# Side-chain swaps in a nanobody designed against thioredoxin

The target was thioredoxin: MSVTELTDATFDEQISGTEGVTVVDFWAPWCGPCRMVAPVIEELAAEYAGQVHFAKVNVDENQQVAGAFGIRSIPTIGFFKDGEPIGSVVGAYPKEALQQVIEQVRTGEADAA

The starting nanobody, numbered sequentially along its chain, was: QVQLVESGGGLVQAGGSLTLSCVASGRTSSINSYGWFRQAPGKEREFVAAILRVGDMTNYADSVKGRFTISRDDAKNTVYLQMNSLKPEETAVYYCAANRLLWLNDNAERYEYWGQGTQVTVSS

Structure prediction before any mutation:
């Protein structure tokens, strides 16, 4: 599976055990724009297979994860590096915009202070 | 060390326009995201707009969409907030904020650096 579903029970272990970049799609079934983002995430997951990890969290069913990460609006795309959260973008963006952010995360320009 | 200094505030009539500027100085190459927040007397600080250096990614509060535009000029280390069709309830101190990570969201806790603010007063 190219995009891993994470839950309140699995999120911390999966994220903390993953080296490199992980992109997480925070979504809910009632969210219209989330349905537009999902196929973009699937496409990116296929293109970045072996290089970037992709996951998704249904925030309706996983409120502890949503609360811990401070999710206030959806869709939100979260960016993690070596298990640490380093950013998030709120809203539905085209594939090319998300790809630019992913490349910036991969090249390490963000300072892990 | 990053310092942010806002300017461009003032008194404007309802329906008018105003442009705020935020000049960044210091280690500005480490900044990846800028935001504008505002705080009216007796209210909590609220999100207005944010912009990432990478891509054409911007985020706006619902209350300002279509009327406000955030932009940046990397050569001048300056971020702008163009405010059109201003309303009296938008009277507030407007703050520029920045972070070194990739936070493009409305959570003020994610922003590391803050300016002193500039007063915008919208009269009826």
């Amino acid at each position: 599976m190219s995009v891993t579903e994470l839950t309140d029970a699995t999120f911390d272990e999966q994220i903390s055990g993953t080296e490199g970049v992980t992109v997480v799609d925070f979504w809910a079934p009632w969210c219209g724009p989330c349905r537009m983002v999902a196929p973009v995430i699937e496409e990116l997951a296929a293109e970045y297979a072996g290089q970037v990890h992709f996951a998704k969290v249904n925030v309706d069913e996983n409120q502890q994860v949503a609360g811990a990460f401070g999710i206030r609006s959806i869709p939100t795309i979260g960016f993690f590096k070596d298990g640490e959260p380093i950013g998030s973008v709120v809203g539905a963006y085209p594939k090319e915009a998300l790809q630019q952010v992913i490349e910036q995360v991969r090249t390490g320009e963000a300072d892990a202070a | 060390q990053v310092q942010l200094v806002e300017s461009g505030g003032g008194l404007v009539q309802a329906g008018g326009s105003l442009t705020l500027s935020c000049v960044a100085s210091g280690r500005t190459s480490s900044i990846n995201s800028y935001g504008w927040f505002r705080q009216a007397p007796g209210k909590e600080r609220e999100f207005v707009a944010a912009i990432l250096r990478v891509g054409d990614m911007t985020n706006y509060a619902d209350s300002v969409k279509g009327r406000f535009t955030i932009s940046r000029d990397d050569a001048k280390n300056t971020v702008y907030l163009q405010m059109n069709s201003l309303k009296p309830e938008e009277t507030a101190v407007y703050y520029c904020a920045a972070n070194r990570l990739l936070w493009l969201n409305d959570n003020a806790e994610r922003y590391e650096y803050w300016g002193q603010g500039t007063q915008v007063t919208v009269s009826s």

All structures and binding effects described here were computed rather than measured, and they may be mistaken.

## Round 1: L to Q at position 104

Swapping L to Q at position 104, in CDR3, sharply decreased predicted affinity. The leucine had rested against target V89 while its backbone formed hydrogen bonds with the backbone of target S88 and V90. The variant could not be placed reliably on the target, so its contacts offered no explanation. The starting design remained the parent, the design on which the next swap was made.

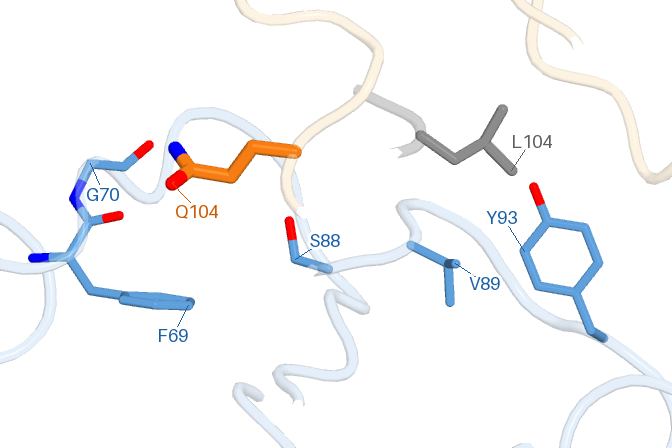
L to Q at position 104, overlaid on the parent's pose, with the old side chain gray, the new one orange and target F69, G70, S88, V89 and Y93 blue. Dashes in these pictures mark polar contacts in a single prediction; the text counts only contacts that most of the models share.

## Round 2: L to G at position 101

The swap of L to G at position 101, also in CDR3, was predicted to improve binding. Leucine had leaned on target I86, whereas glycine only grazed target I86 and D111. Reduced contact did not explain the gain, although it suggested that the leucine had been of little use there. The variant became the parent.

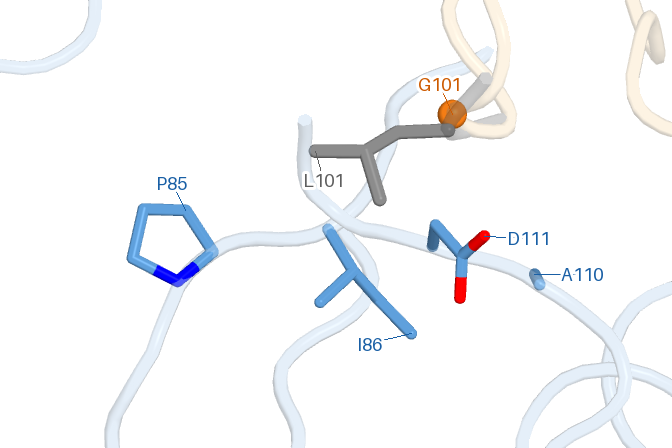
L to G at position 101, beside target P85, I86, A110 and D111.

## Round 3: N to F at position 59

Predicted affinity increased with N to F at position 59, in CDR2. Both residues lay against target V90, so the chemistry of the contact changed while the partner stayed the same. One possible reading was that a polar amide had been a poor neighbour for the nonpolar valine. F59 was carried forward alongside G101.

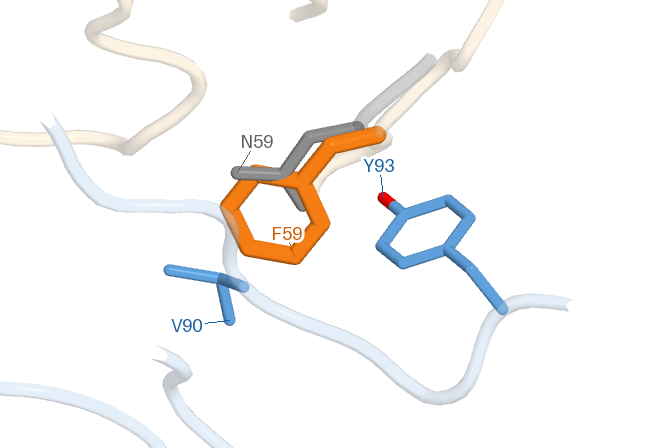
N to F at position 59, with target V90 and Y93.

## Round 4: N to M at position 105

Changing N to M at position 105 was predicted to impair binding severely. This CDR3 asparagine had formed a hydrogen bond with target S88, while methionine made only glancing contact with target G70, S88 and V90. The longer, nonpolar side chain probably gave up a useful polar interaction without finding a snug fit in return. The parent kept N105.

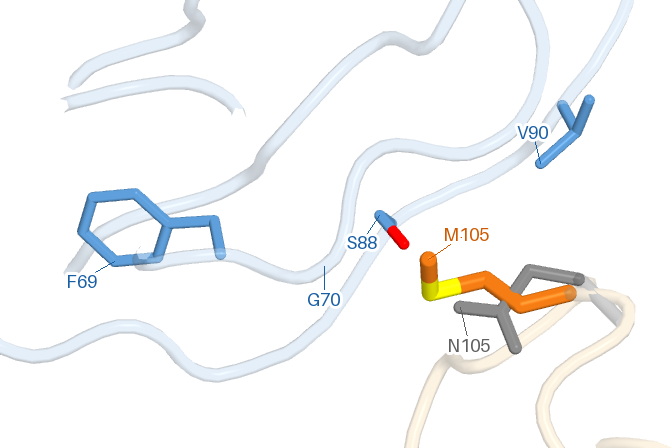
N to M at position 105, near target F69, G70, S88 and V90.

## Round 5: L to Q at position 104

On the parent now carrying F59 and G101, L to Q at position 104 left predicted affinity about the same. Leucine had paired with the backbone of target S88 and V90 and touched target V89 and Y93. Glutamine preserved the bonds to S88 and V90 and the contact with V89, and it formed a hydrogen bond with Y93.

That bond may have compensated for the lost nonpolar contact. The contrast with the first round showed how strongly a swap's predicted effect could depend on the rest of the binder. L104 was retained.

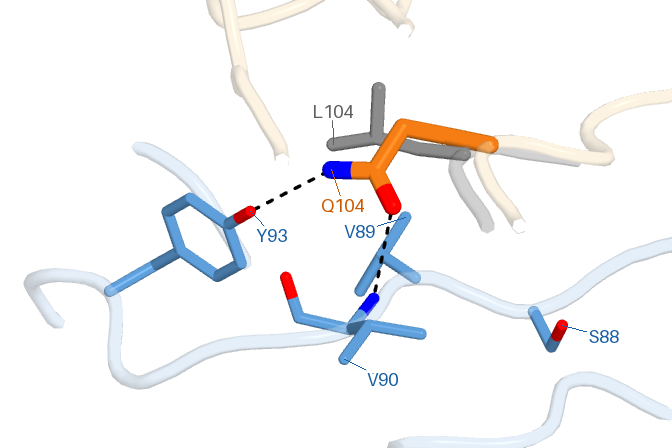
L to Q at position 104, with target S88, V89, V90 and Y93.

## Round 6: F to Y at position 59

Predicted binding was essentially unchanged by F to Y at position 59. Either ring sat against target V90, and the tyrosine hydroxyl found no hydrogen-bonding partner on the target. The parent kept phenylalanine.

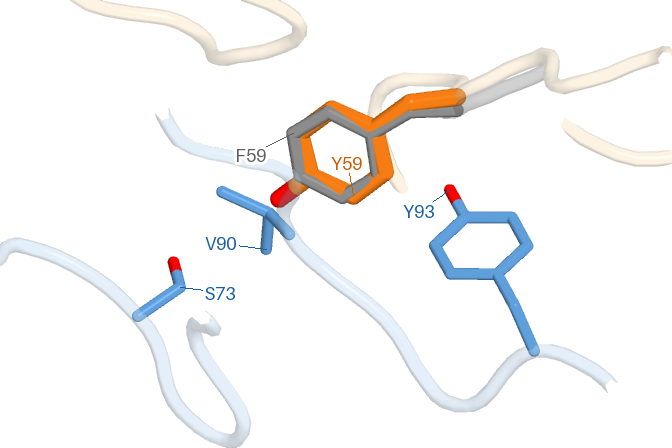
F to Y at position 59, near target S73, V90 and Y93.

## Round 7: R to F at position 100

The swap of R to F at position 100, in CDR3, had no clear effect on predicted affinity. Arginine had only brushed target A110, and phenylalanine made no lasting contact. Elsewhere, binder F59 reached target G91, binder D106 gained a hydrogen bond to target S73, and binder N107 gained one to the backbone of target G70. These additions brought no net benefit, and R100 stayed.

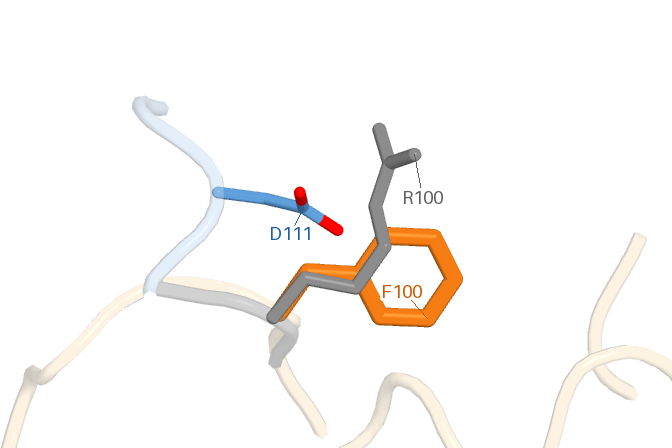
R to F at position 100, with target D111.

## Round 8: G to Q at position 101

With G to Q at position 101, predicted affinity held steady. Where glycine had skimmed target I86 and D111, glutamine settled against target I86 and A112, while binder L104 lost its contact with target Y93. Because a long side chain was tolerated, the earlier gain seemed to owe more to removing leucine than to glycine's small size or flexibility. G101 remained in the parent.

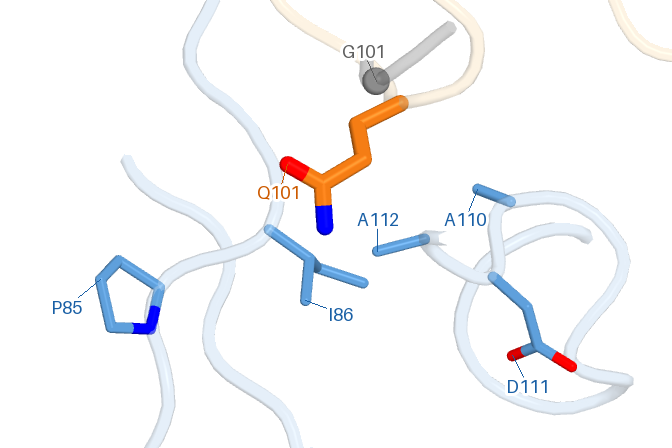
G to Q at position 101, beside target P85, I86, A110, D111 and A112.

## Round 9: L to I at position 102

Changing L to I at position 102, in CDR3, was predicted to diminish binding. Both residues formed backbone hydrogen bonds with target I86 and S88. Leucine had touched target A110, and isoleucine reached target F79 and Q104 as well, but binder L104 lost contact with target Y93.

The same loss had been harmless in the previous round, so the contacts gave no clear cause. Isoleucine branches closer to the backbone than leucine, and that shape may have fitted less comfortably. The swap was dropped.

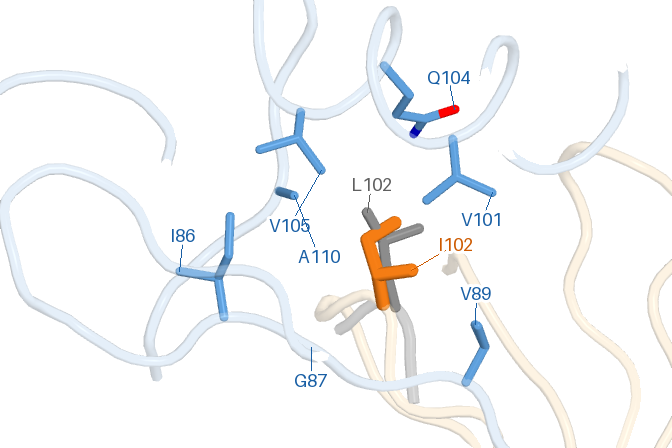
L to I at position 102, among target I86, G87, V89, V101, Q104, V105 and A110.

## Round 10: G to H at position 55

Little changed in predicted binding after G to H at position 55, in CDR2. The glycine backbone had formed a hydrogen bond with target Q100. Histidine also bonded to Q100 and lay against both it and target A97. Binder R100 gained a salt bridge with target D111, but binder M57 lost contact with target L98 and V101. The gains and losses may have cancelled, and G55 was kept.

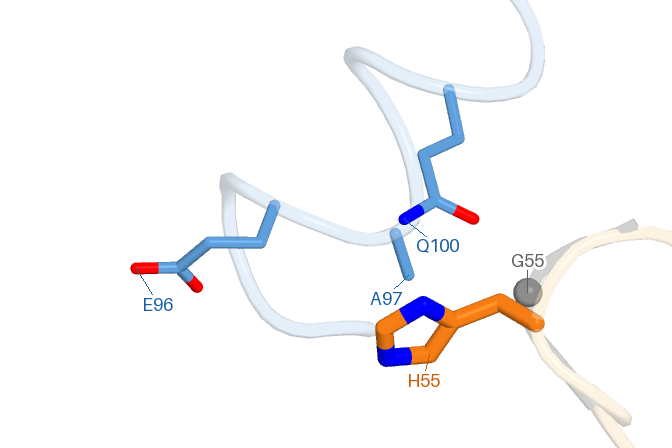
G to H at position 55, next to target E96, A97 and Q100.

## Round 11: N to D at position 105

The swap of N to D at position 105 was predicted to boost binding. Aspartate, similar in shape to asparagine but negatively charged, kept the hydrogen bond to target S88 and added contact with target V90. Further along CDR3, D106 bonded to target S73, while binder N107 bonded to the backbone of target G70 and met target R72. In exchange, binder N32 lost its hydrogen bond to target Q104, and binder M57 and L102 parted from target L98 and A110, respectively.

A carboxylate is a strong hydrogen-bond acceptor and may have suited the serine better. The new bonds from D106 and N107 were a less convincing cause, having appeared without benefit in round 7. This variant became the parent.

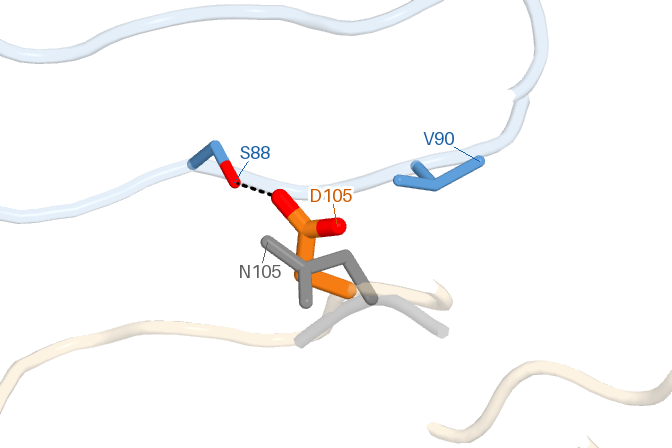
N to D at position 105, with target S88 and V90.

## Round 12: F to A at position 59

Predicted affinity stayed roughly level with F to A at position 59. The ring had rested on target V90 and G91, whereas alanine scarcely reached target V90 and Y93. Binder L102 regained contact with target A110, and binder D105 lost contact with target V90. The ring therefore appeared dispensable in this parent, suggesting that the gain in round 3 had come from removing asparagine. F59 was retained.

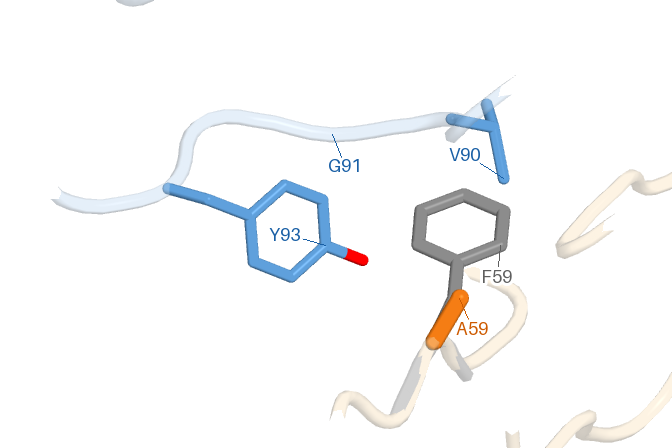
F to A at position 59, near target V90, G91 and Y93.

## Round 13: L to V at position 102

A large decrease in predicted affinity followed L to V at position 102. The backbone bonds to target I86 and S88 survived, but the side chain now touched target V101 instead of target Q104. A new hydrogen bond from the backbone of binder D106 to target R72 did not make up the loss. Valine shares isoleucine's early branch and is shorter, so it may have combined an awkward shape with too little reach. The parent kept L102.

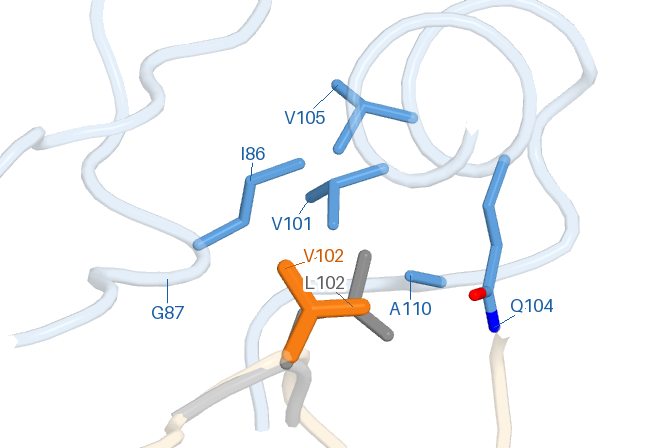
L to V at position 102, among target I86, G87, V101, Q104, V105 and A110.

## Round 14: L to F at position 104

Swapping L to F at position 104 was predicted to impair binding. Phenylalanine reproduced leucine's backbone bonds with target S88 and V90 and its contacts with target V89 and Y93, and binder M57 regained target L98. The contacts thus left the decline unexplained, although a rigid ring may have been too bulky for the site. The swap was not adopted.

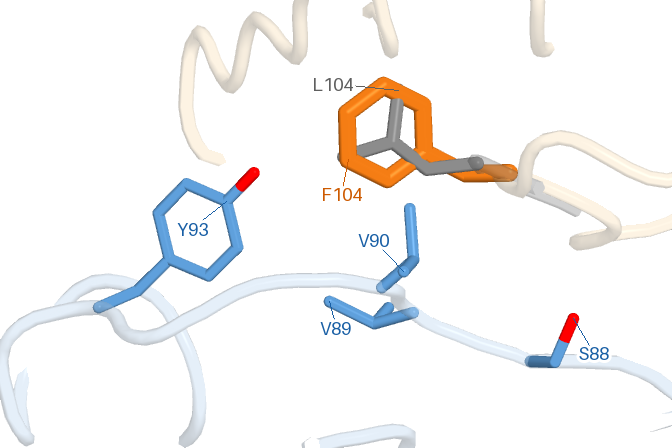
L to F at position 104, beside target S88, V89, V90 and Y93.

## Round 15: L to G at position 102

Predicted affinity decreased steeply with L to G at position 102. Glycine held the backbone bond to target S88 but lost both the bond to target I86 and the contact with target Q104, although binder M57 again reached target L98. The leucine side chain probably both filled space against the target helix and steadied the backbone pairing. L102 stayed in place.

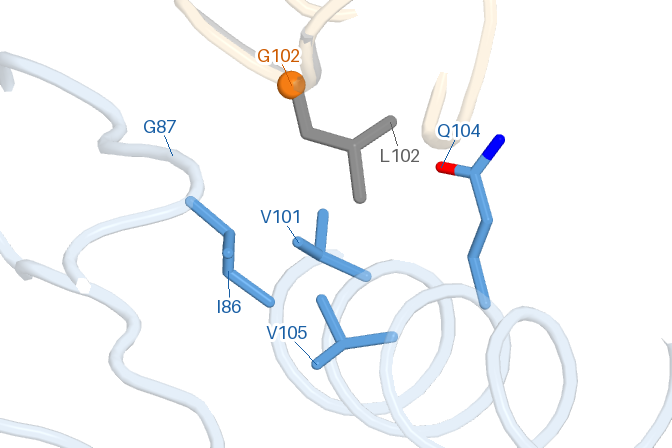
L to G at position 102, with target I86, G87, V101, Q104 and V105.

## Round 16: L to I at position 104

The swap of L to I at position 104 was predicted to diminish binding greatly. Isoleucine kept the backbone bonds to target S88 and V90 and still met target V89, but it no longer touched target Y93. Binder M57 picked up target L98.

Losing Y93 had been tolerated in round 8, so it was unlikely to be the whole cause. As at binder position 102, branching next to the backbone may have been a poor fit, even with size and hydrophobicity conserved. The parent was unchanged.

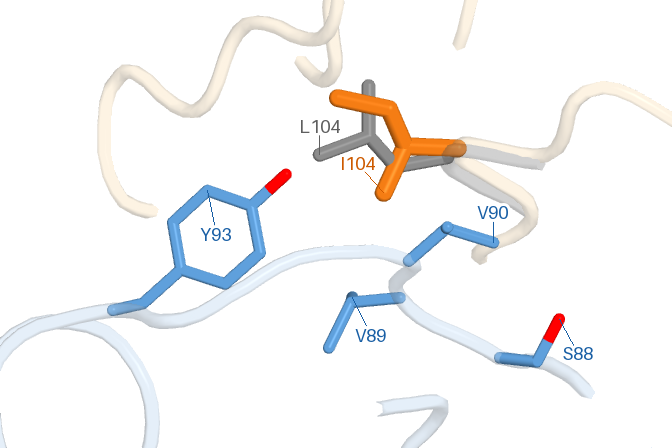
L to I at position 104, near target S88, V89, V90 and Y93.

## Round 17: S to E at position 30

No appreciable shift in predicted binding came from S to E at position 30, in CDR1. Neither residue made a persistent contact with the target, so the added charge presumably had little to act on. S30 was kept.

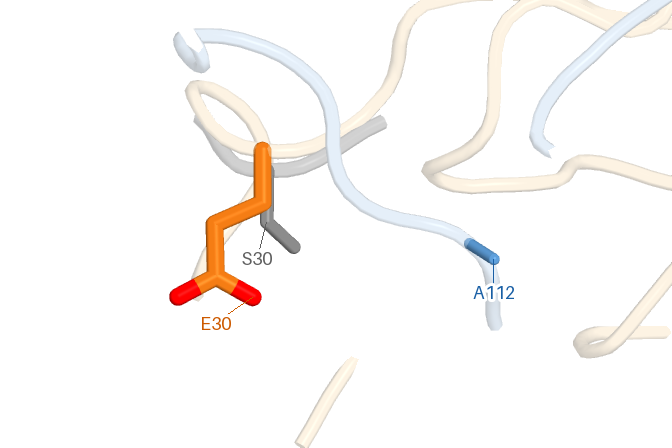
S to E at position 30, with target A112.

## Round 18: G to R at position 55

Changing G to R at position 55 left predicted affinity much as it was. Arginine lay along target A97 and Q100 but lacked glycine's backbone hydrogen bond to Q100. As with histidine, the helix surface seemed to accommodate a large side chain without rewarding it. The parent retained G55.

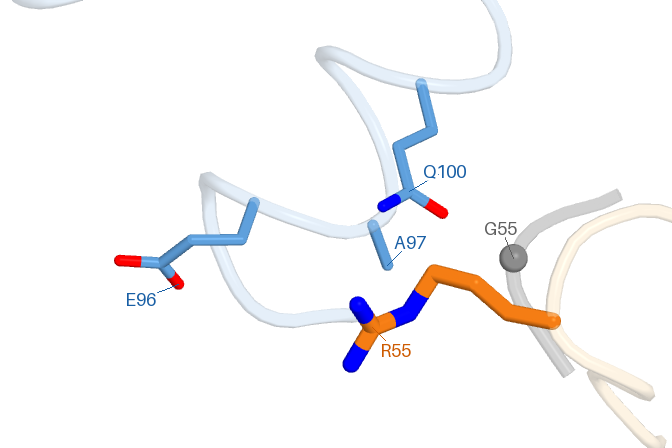
G to R at position 55, next to target E96, A97 and Q100.

## The final design and what thioredoxin asked of a binder

The best design combined N to F at position 59, L to G at position 101 and N to D at position 105, and its predicted affinity was far higher than that of the starting nanobody.

Its sequence was: QVQLVESGGGLVQAGGSLTLSCVASGRTSSINSYGWFRQAPGKEREFVAAILRVGDMTFYADSVKGRFTISRDDAKNTVYLQMNSLKPEETAVYYCAANRGLWLDDNAERYEYWGQGTQVTVSS

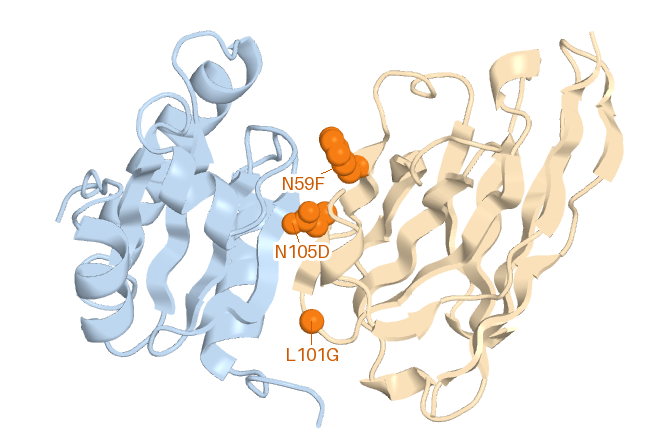
The final complex, with thioredoxin pale blue, the nanobody pale orange and the side chains that differ from the start shown as orange spheres.

The predictions favored a CDR3 that paired its backbone with the target strand at I86, S88 and V90, through binder positions 102 and 104. Leucine was the most dependable residue at both. Isoleucine, valine and glycine were all unfavorable at 102, as were isoleucine and phenylalanine at 104, where glutamine was tolerated in only one of two parents. At binder position 105, the predictions favored a short polar side chain able to bond to target S88, with aspartate ahead of asparagine and methionine far behind.

Other binder residues contributed to the modelled interface but were never swapped, so their requirements remained untested. W103 lay across target F69 and P85 through S88, while binder D106, N107 and R110 formed hydrogen bonds with target S73, G70 and F69, respectively. In CDR2, V54 met target Q100 and V101, binder M57 covered target V89, Y93 and A97, and the backbone of binder T58 bonded to target Y93.

The remaining binder positions tested were more permissive. The predictions favored moving away from leucine at 101 and asparagine at 59, but accepted both small and large replacements, and they were indifferent to the swaps at 30, 55 and 100. Extra contacts alone were a poor guide to predicted affinity, which appeared to depend most on side-chain shape and polar pairing along the target strand.